# Side chains at the interface of a minibinder and a PadR family regulator

The starting design is a helical minibinder of 90 residues, and the modelling cannot say with confidence how it sits on its target, a bacterial transcriptional regulator of the PadR family. All structures and binding effects described here come from computation, not measurement.

Target sequence: MAILSSDVLRGHVEAIILNSLSDGKKYGYEIRGFIESKSKGLYKPNEQSVYSALHRMEGCGYIKGNWGDERMGATRKYYEMTEEGKAMLENKRTEWEAAKMVIDALLSRD

Starting binder sequence: QSRKEMIEKLVDKGYKELYIENLKREDLDEFFKKTGLYAPKELADRFLKKVKASKGLSKEEKKKVLYELFEEVYDHMDKLAEEDLEEENQ

Co-folded model of the target and the binder:
């Protein structure tokens, strides 16, 4: 089991959330489940972090929130990326690839 | 959608889902999770208490209680979003 300091993932929560929406819209609990499952439990963001990021990105126009089917009285807000969100995700992916190359080189034992 | 419109939708949903017999903290937490809201323990406790205390009021009065409570939650979330943005700009 590996322990990640909170600083390692600082600044990446938004990109991680956007990536979880790449294959379609999701409810908030599905976004959290995606993060926990894909990270194999190594990253379990608290509710505050996830919902704060969702709220901020909705305000910035990177995602759009909508309400799900309400026929049975169950109401759930789902999220999907906007075109701006898709562009931001691609920028973040490119940025991360560059960061990986730099960090790998600087942390290399050789 | 404006903040007012979002809160009005939350009020309509909350009126249907939170004014139920034997409302528990778990029910409120599930509502927050479903609707994309977050509130710290103190705010959630106060939210629950005020909904329970307003159970005997009219529909319009219950909706006013909910409106004010959801405004408090939105204000808190706005503060969190502002704090996150300031950290990223440093």

Each mutant is made from the parent sequence, meaning the best design up to that point, and is ranked against it.

## Helix 1 of the binder

Consider Glu17→Leu, an edit to a helix 1 residue whose starting contacts cannot be assigned. It is predicted to improve binding and is carried forward. Leu17 makes no lasting contact with the target, so the contacts do not explain the gain.

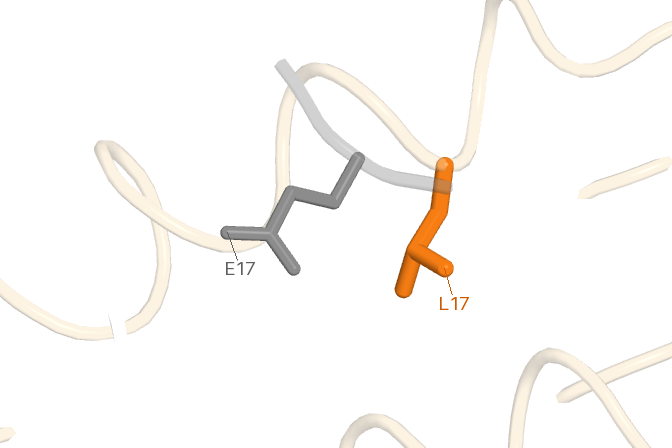
Glu17→Leu is shown with the old binder laid onto the new pose, the old side chain gray and the new one orange; target residues, blue in the close-ups, are too distant to be drawn here. These views use one predicted model apiece and draw its polar contacts as dashes; a bond that most other predictions lack is treated as absent in the text.

Lys13→Ile replaces a helix 1 lysine that rests against the target's Trp67. The computed outcome for engagement of the target is an improvement, and the edit is kept. Ile13 touches both Trp67 and Thr75 of the target, while binder Met6 and Lys9 also reach Trp67 and binder Lys33 meets target Glu47. A branched hydrophobic side chain probably covers the indole ring better than a polar one.

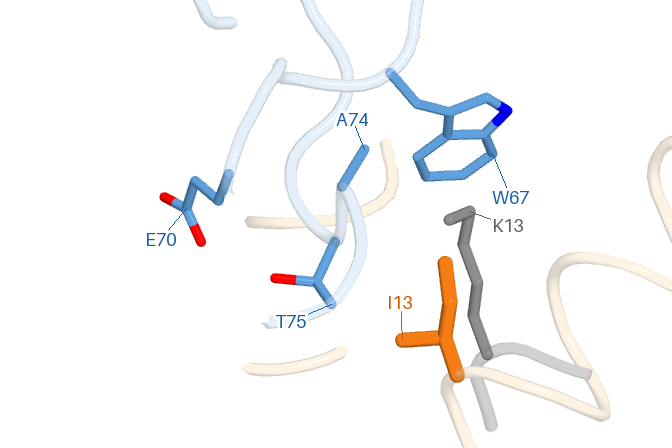
Lys13→Ile is shown with target Trp67, Glu70, Ala74 and Thr75.

## Helices 4 and 2

In helix 4, Asp78→His alters a residue that hydrogen-bonds to the target's His55. Against the parent sequence, it is predicted to leave a far poorer binder, and Asp78 stays. The mutant cannot be placed reliably on the target. Plausibly, a second imidazole is a poor substitute for a carboxylate as the partner of His55.

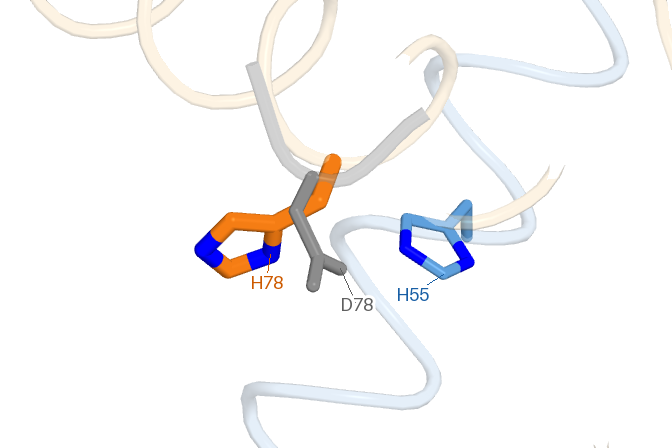
Asp78→His is shown with target His55.

Thr35→Tyr enlarges a helix 2 residue that lies against the target's Trp67. Introduced into the parent sequence, it produces a large loss in predicted binding and is set aside. No dependable binding mode emerges, which may mean that this site is closely fitted to threonine.

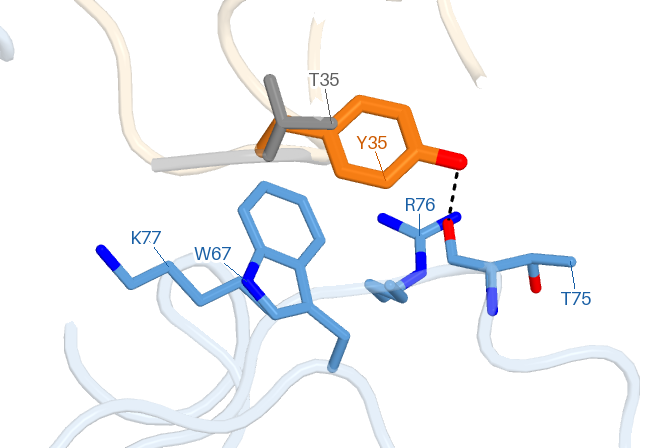
Thr35→Tyr is shown with target Trp67, Thr75, Arg76 and Lys77.

The next mutant combines Lys33→Asn and Lys34→Asp in helix 2. Binder Lys33 forms a salt bridge with target Glu47 and hydrogen-bonds through its backbone to target Tyr51. Binder Lys34 lies along target Arg76 and shares a backbone hydrogen bond with target Lys77. Against the parent sequence, the pair likely wins on modelled binding, and both edits are carried forward.

Asn33 hydrogen-bonds to Tyr51, and Asp34 keeps the old contacts while adding a salt bridge to Arg76. Binder Tyr38 and Leu80 also come to touch target Tyr51 and Ser52, respectively. Placing an opposite charge beside Arg76 is a reasonable explanation, but this mutant cannot divide the credit between its edits.

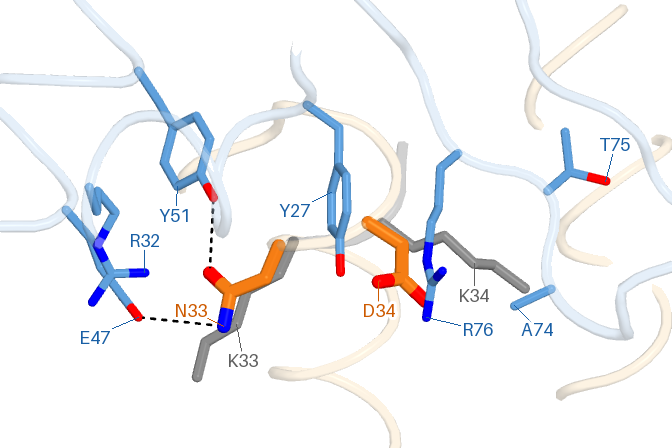
Lys33→Asn and Lys34→Asp are shown with target residues including Glu47, Tyr51 and Arg76.

## Helix 1 beside the target's Gly73 loop and Trp67

Lys16→Glu reverses the charge of a binder residue that hydrogen-bonds to the backbone of target Gly73. The change decreases predicted affinity and is not kept. Glu16 finds no stable partner, and binder Asn33 and Tyr38 lose, respectively, a hydrogen bond and a packing contact with target Tyr51. The position may prefer a flexible, positively charged side chain.

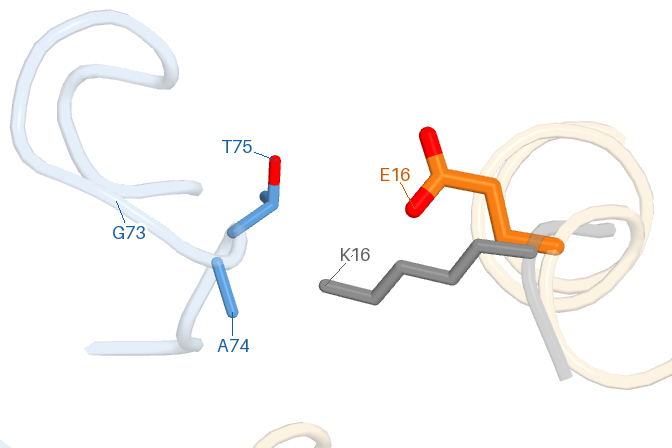
Lys16→Glu is shown with target Gly73, Ala74 and Thr75.

Consider Leu10→Val, which shortens a binder side chain in contact with target Trp67. It tends to worsen computed binding, so Leu10 remains. Valine still touches Trp67, and the contacts alone do not account for the loss, although leucine's longer reach may give a closer fit.

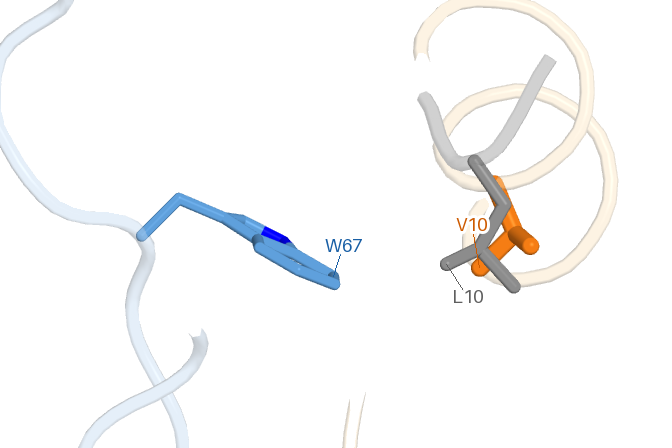
Leu10→Val is shown with target Trp67.

Lys16→Arg exchanges the lysine bonded to the target's Gly73 backbone for another basic residue. The predicted outcome is essentially no change, and the parent sequence stands. Arg16 only grazes Gly73, which suggests that positive charge matters more here than that particular hydrogen bond.

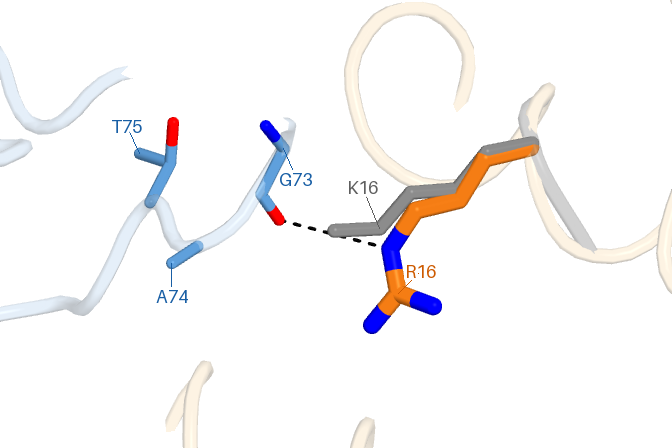
Lys16→Arg is shown with target Gly73, Ala74 and Thr75.

Lys16→Tyr puts a neutral aromatic ring in place of the same partner of target Gly73. It is predicted to leave a poorer binder than the parent sequence and is dropped. Tyr16 has no persistent contact, and the links from binder Asn33 and Tyr38 to target Tyr51 lapse as they do with glutamate. This again fits a preference for positive charge.

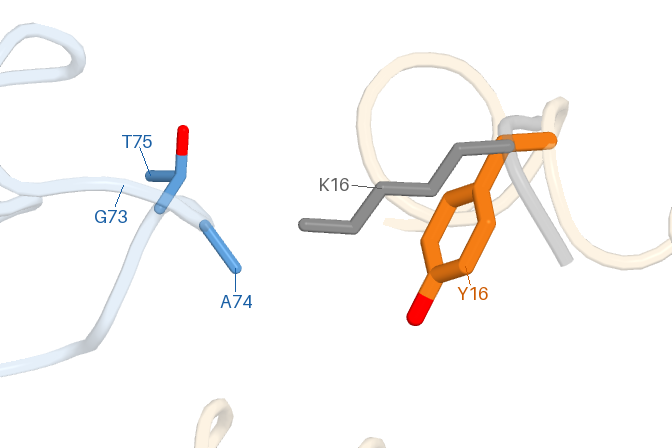
Lys16→Tyr is shown with target Gly73, Ala74 and Thr75.

## Helix 2 along the target's strands

Thr35→Asp places a charge where the binder's threonine meets target Trp67. Introduced into the parent sequence, it produces a large computed loss in binding and is not retained. Asp35 hydrogen-bonds to Trp67 instead of packing against it, and binder Tyr38 parts from target Glu47. The new bond probably cannot repay the loss of nonpolar contact and the cost of partly burying a carboxylate.

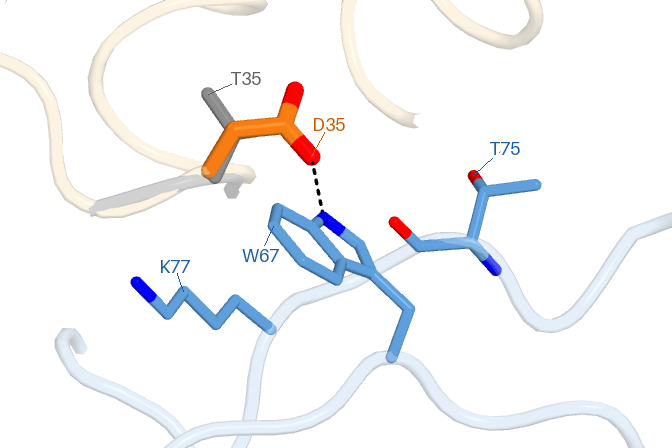
Thr35→Asp is shown with target Trp67, Thr75 and Lys77.

Asp34→Val removes the binder carboxylate that pairs with target Arg76. Against the parent sequence, it likely loses on modelled binding, and by a wide margin, so Asp34 stays. Val34 preserves the packing against Arg76 and the backbone bond to target Lys77, but the salt bridge is gone, and binder Met77 no longer touches target Tyr51. The charge pair thus appears to be the main contribution of this side chain.

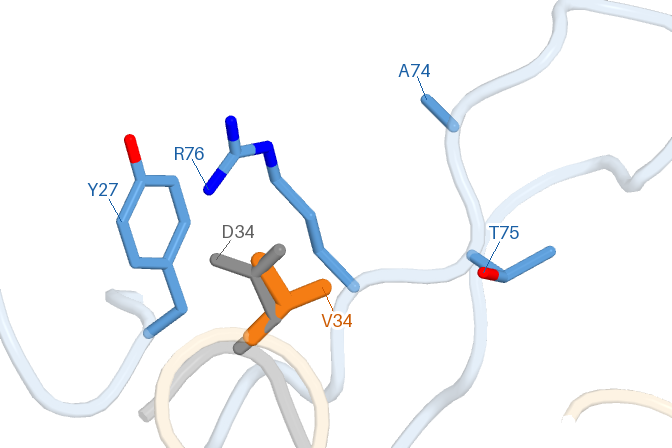
Asp34→Val is shown with target Tyr27, Ala74, Thr75 and Arg76.

Thr35→Tyr is made again at the contact with target Trp67, now in a binder carrying Asn33 and Asp34. The change sharply decreases expected affinity and is discarded. Tyr35 touches target Trp67, Thr75 and Arg76 and hydrogen-bonds to the Thr75 backbone. However, binder Ile13 loses Thr75, and binder Asn33 and Tyr38 lose contacts with target Tyr51. The bulky ring seems to gain its own contacts by displacing the surrounding interface.

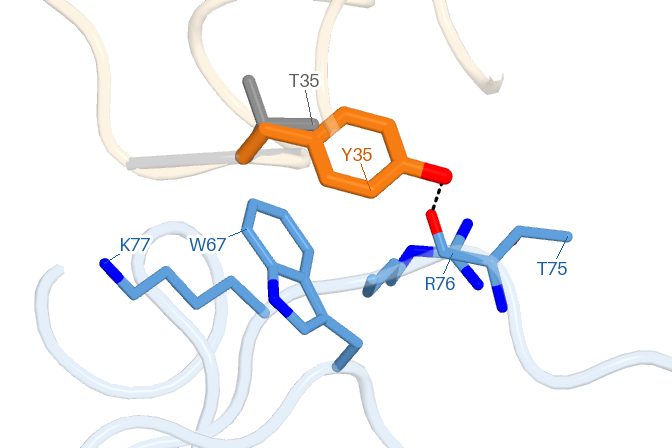
Thr35→Tyr is shown in this background with target Trp67, Thr75, Arg76 and Lys77.

## Helix 1 and the target's Thr75

Leu17→Glu restores the starting residue at a binder position where leucine has no regular contact with the target. The computed outcome is an improvement, and this mutant becomes the parent sequence. Glu17 rests against target Ala74 and hydrogen-bonds to both the backbone and the side chain of target Thr75. Since the opposite edit is favored in the starting design, the intervening edits may have seated the binder so that glutamate can reach this loop.

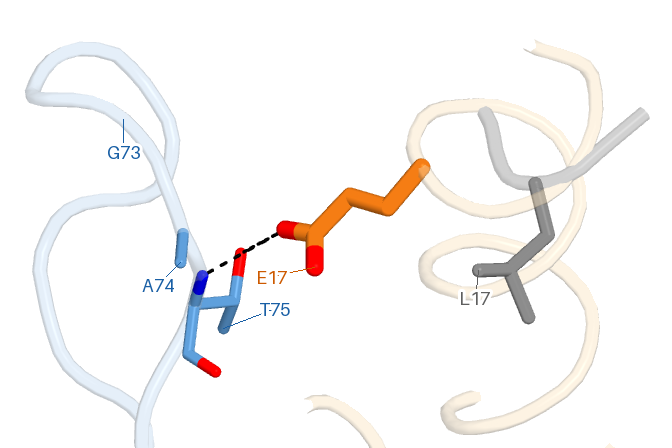
Leu17→Glu is shown with the old binder laid onto the new pose, beside target Gly73, Ala74 and Thr75.

Ile13→Thr puts a smaller, more polar residue where the binder touches target Trp67 and Thr75. It is predicted to leave a much poorer binder, and Ile13 is retained. Thr13 leaves Trp67 and only brushes Thr75. Binder Glu17 loses a hydrogen bond to Thr75, while binder Tyr38 and Met77 lose target Glu47 and Tyr51, respectively. Hydrophobic bulk here probably steadies the wider interface.

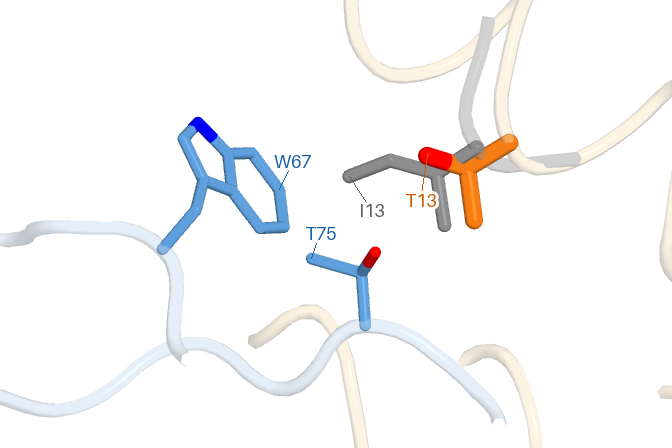
Ile13→Thr is shown with target Trp67 and Thr75.

## The target helix from Glu47 to Arg56

Leu80→Phe enlarges a helix 4 residue lying against target Gln48 and Ser52. Introduced into the parent sequence, it produces a loss in predicted binding and is left out. Phe80 keeps both contacts, but binder Ala81 separates from target Arg56, perhaps because the ring holds the helices apart.

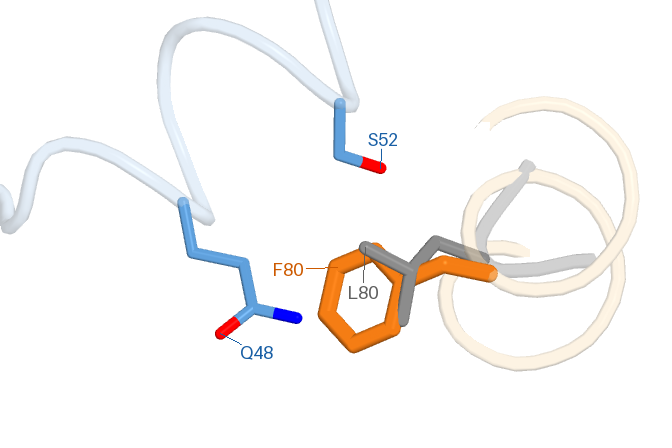
Leu80→Phe is shown with target Gln48 and Ser52.

Tyr74→Lys replaces a helix 4 ring that leans on target His55. Against the parent sequence, it likely loses heavily on computed binding, so Tyr74 stays. Lys74 scarcely reaches His55, and binder Tyr38 loses target Glu47. A flexible, charged chain presumably cannot offer the histidine the broad surface that tyrosine does.

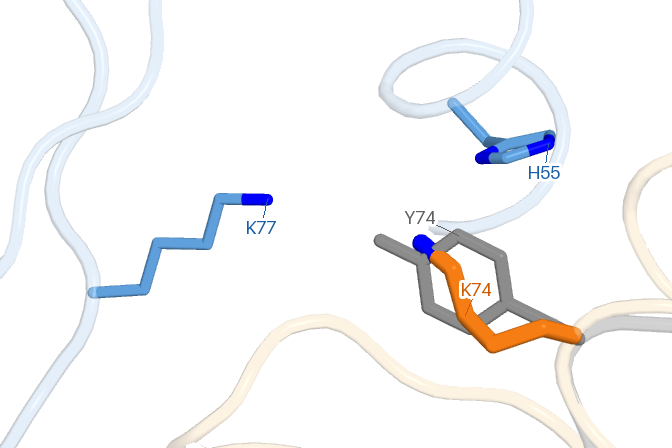
Tyr74→Lys is shown with target His55 and Lys77.

Tyr38→Gln alters a binder loop residue that spans target Glu47, Gln48 and Tyr51 and hydrogen-bonds to Gln48. The change greatly decreases modelled affinity and is not adopted. Gln38 touches only Tyr51, binder Met77 loses Tyr51, and binder Leu80 loses target Gln48 and Ser52. The ring likely helps to seat helix 4 as well as its own loop.

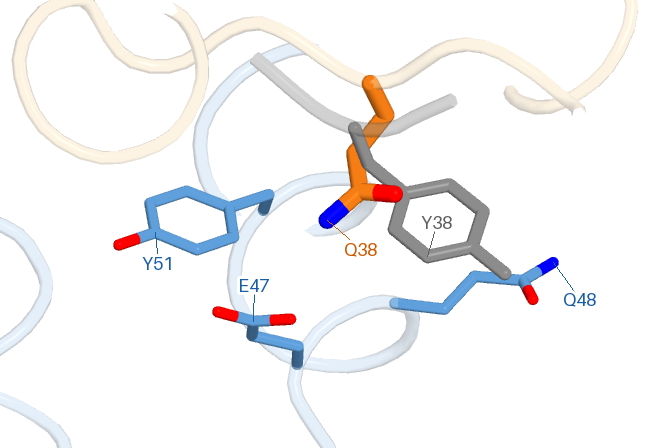
Tyr38→Gln is shown with target Glu47, Gln48 and Tyr51.

## The interface as a whole

The best design of the series is the Leu17→Glu mutant, which differs from the start by Lys13→Ile, Lys33→Asn and Lys34→Asp. It ranks far above the start in predicted binding, and its interface is modelled with confidence.

Final binder sequence: QSRKEMIEKLVDIGYKELYIENLKREDLDEFFNDTGLYAPKELADRFLKKVKASKGLSKEEKKKVLYELFEEVYDHMDKLAEEDLEEENQ

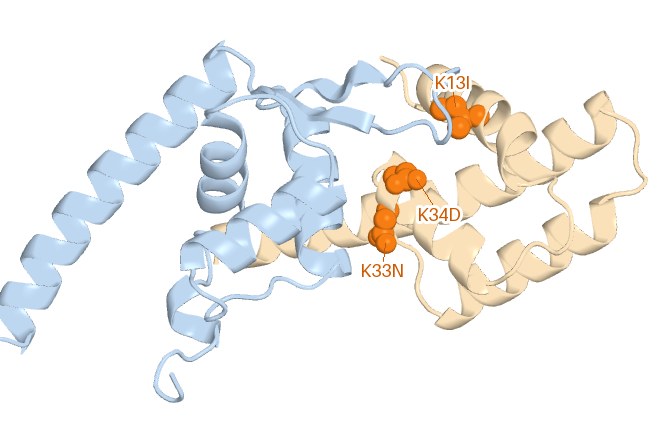
The whole final complex is shown with the target pale blue, the binder pale orange and the side chains that differ from the start as orange spheres.

Around the target's Trp67, the predictions favor close nonpolar contact from binder Leu10, Ile13 and a compact, uncharged Thr35. Along the adjoining target loop they favor complementary polar groups: a positive residue at binder position 16, where lysine pairs with target Glu70 in the final model, and Asp34 opposite target Arg76. Binder Glu17 is preferred once it can reach target Thr75.

Along the target helix, they favor aromatic rings at binder positions 38 and 74, a carboxylate at 78 for target His55, and leucine over phenylalanine at 80. Binder Asn33 hydrogen-bonds to target Glu47 and Tyr51, and binder Glu88 pairs with target Arg56, but neither is tested alone.

The predictions weigh most heavily against a bulky ring or negative charge at binder position 35, a small polar residue at 13, loss of the carboxylate at 34 or 78, and loss of the ring at 38 or 74.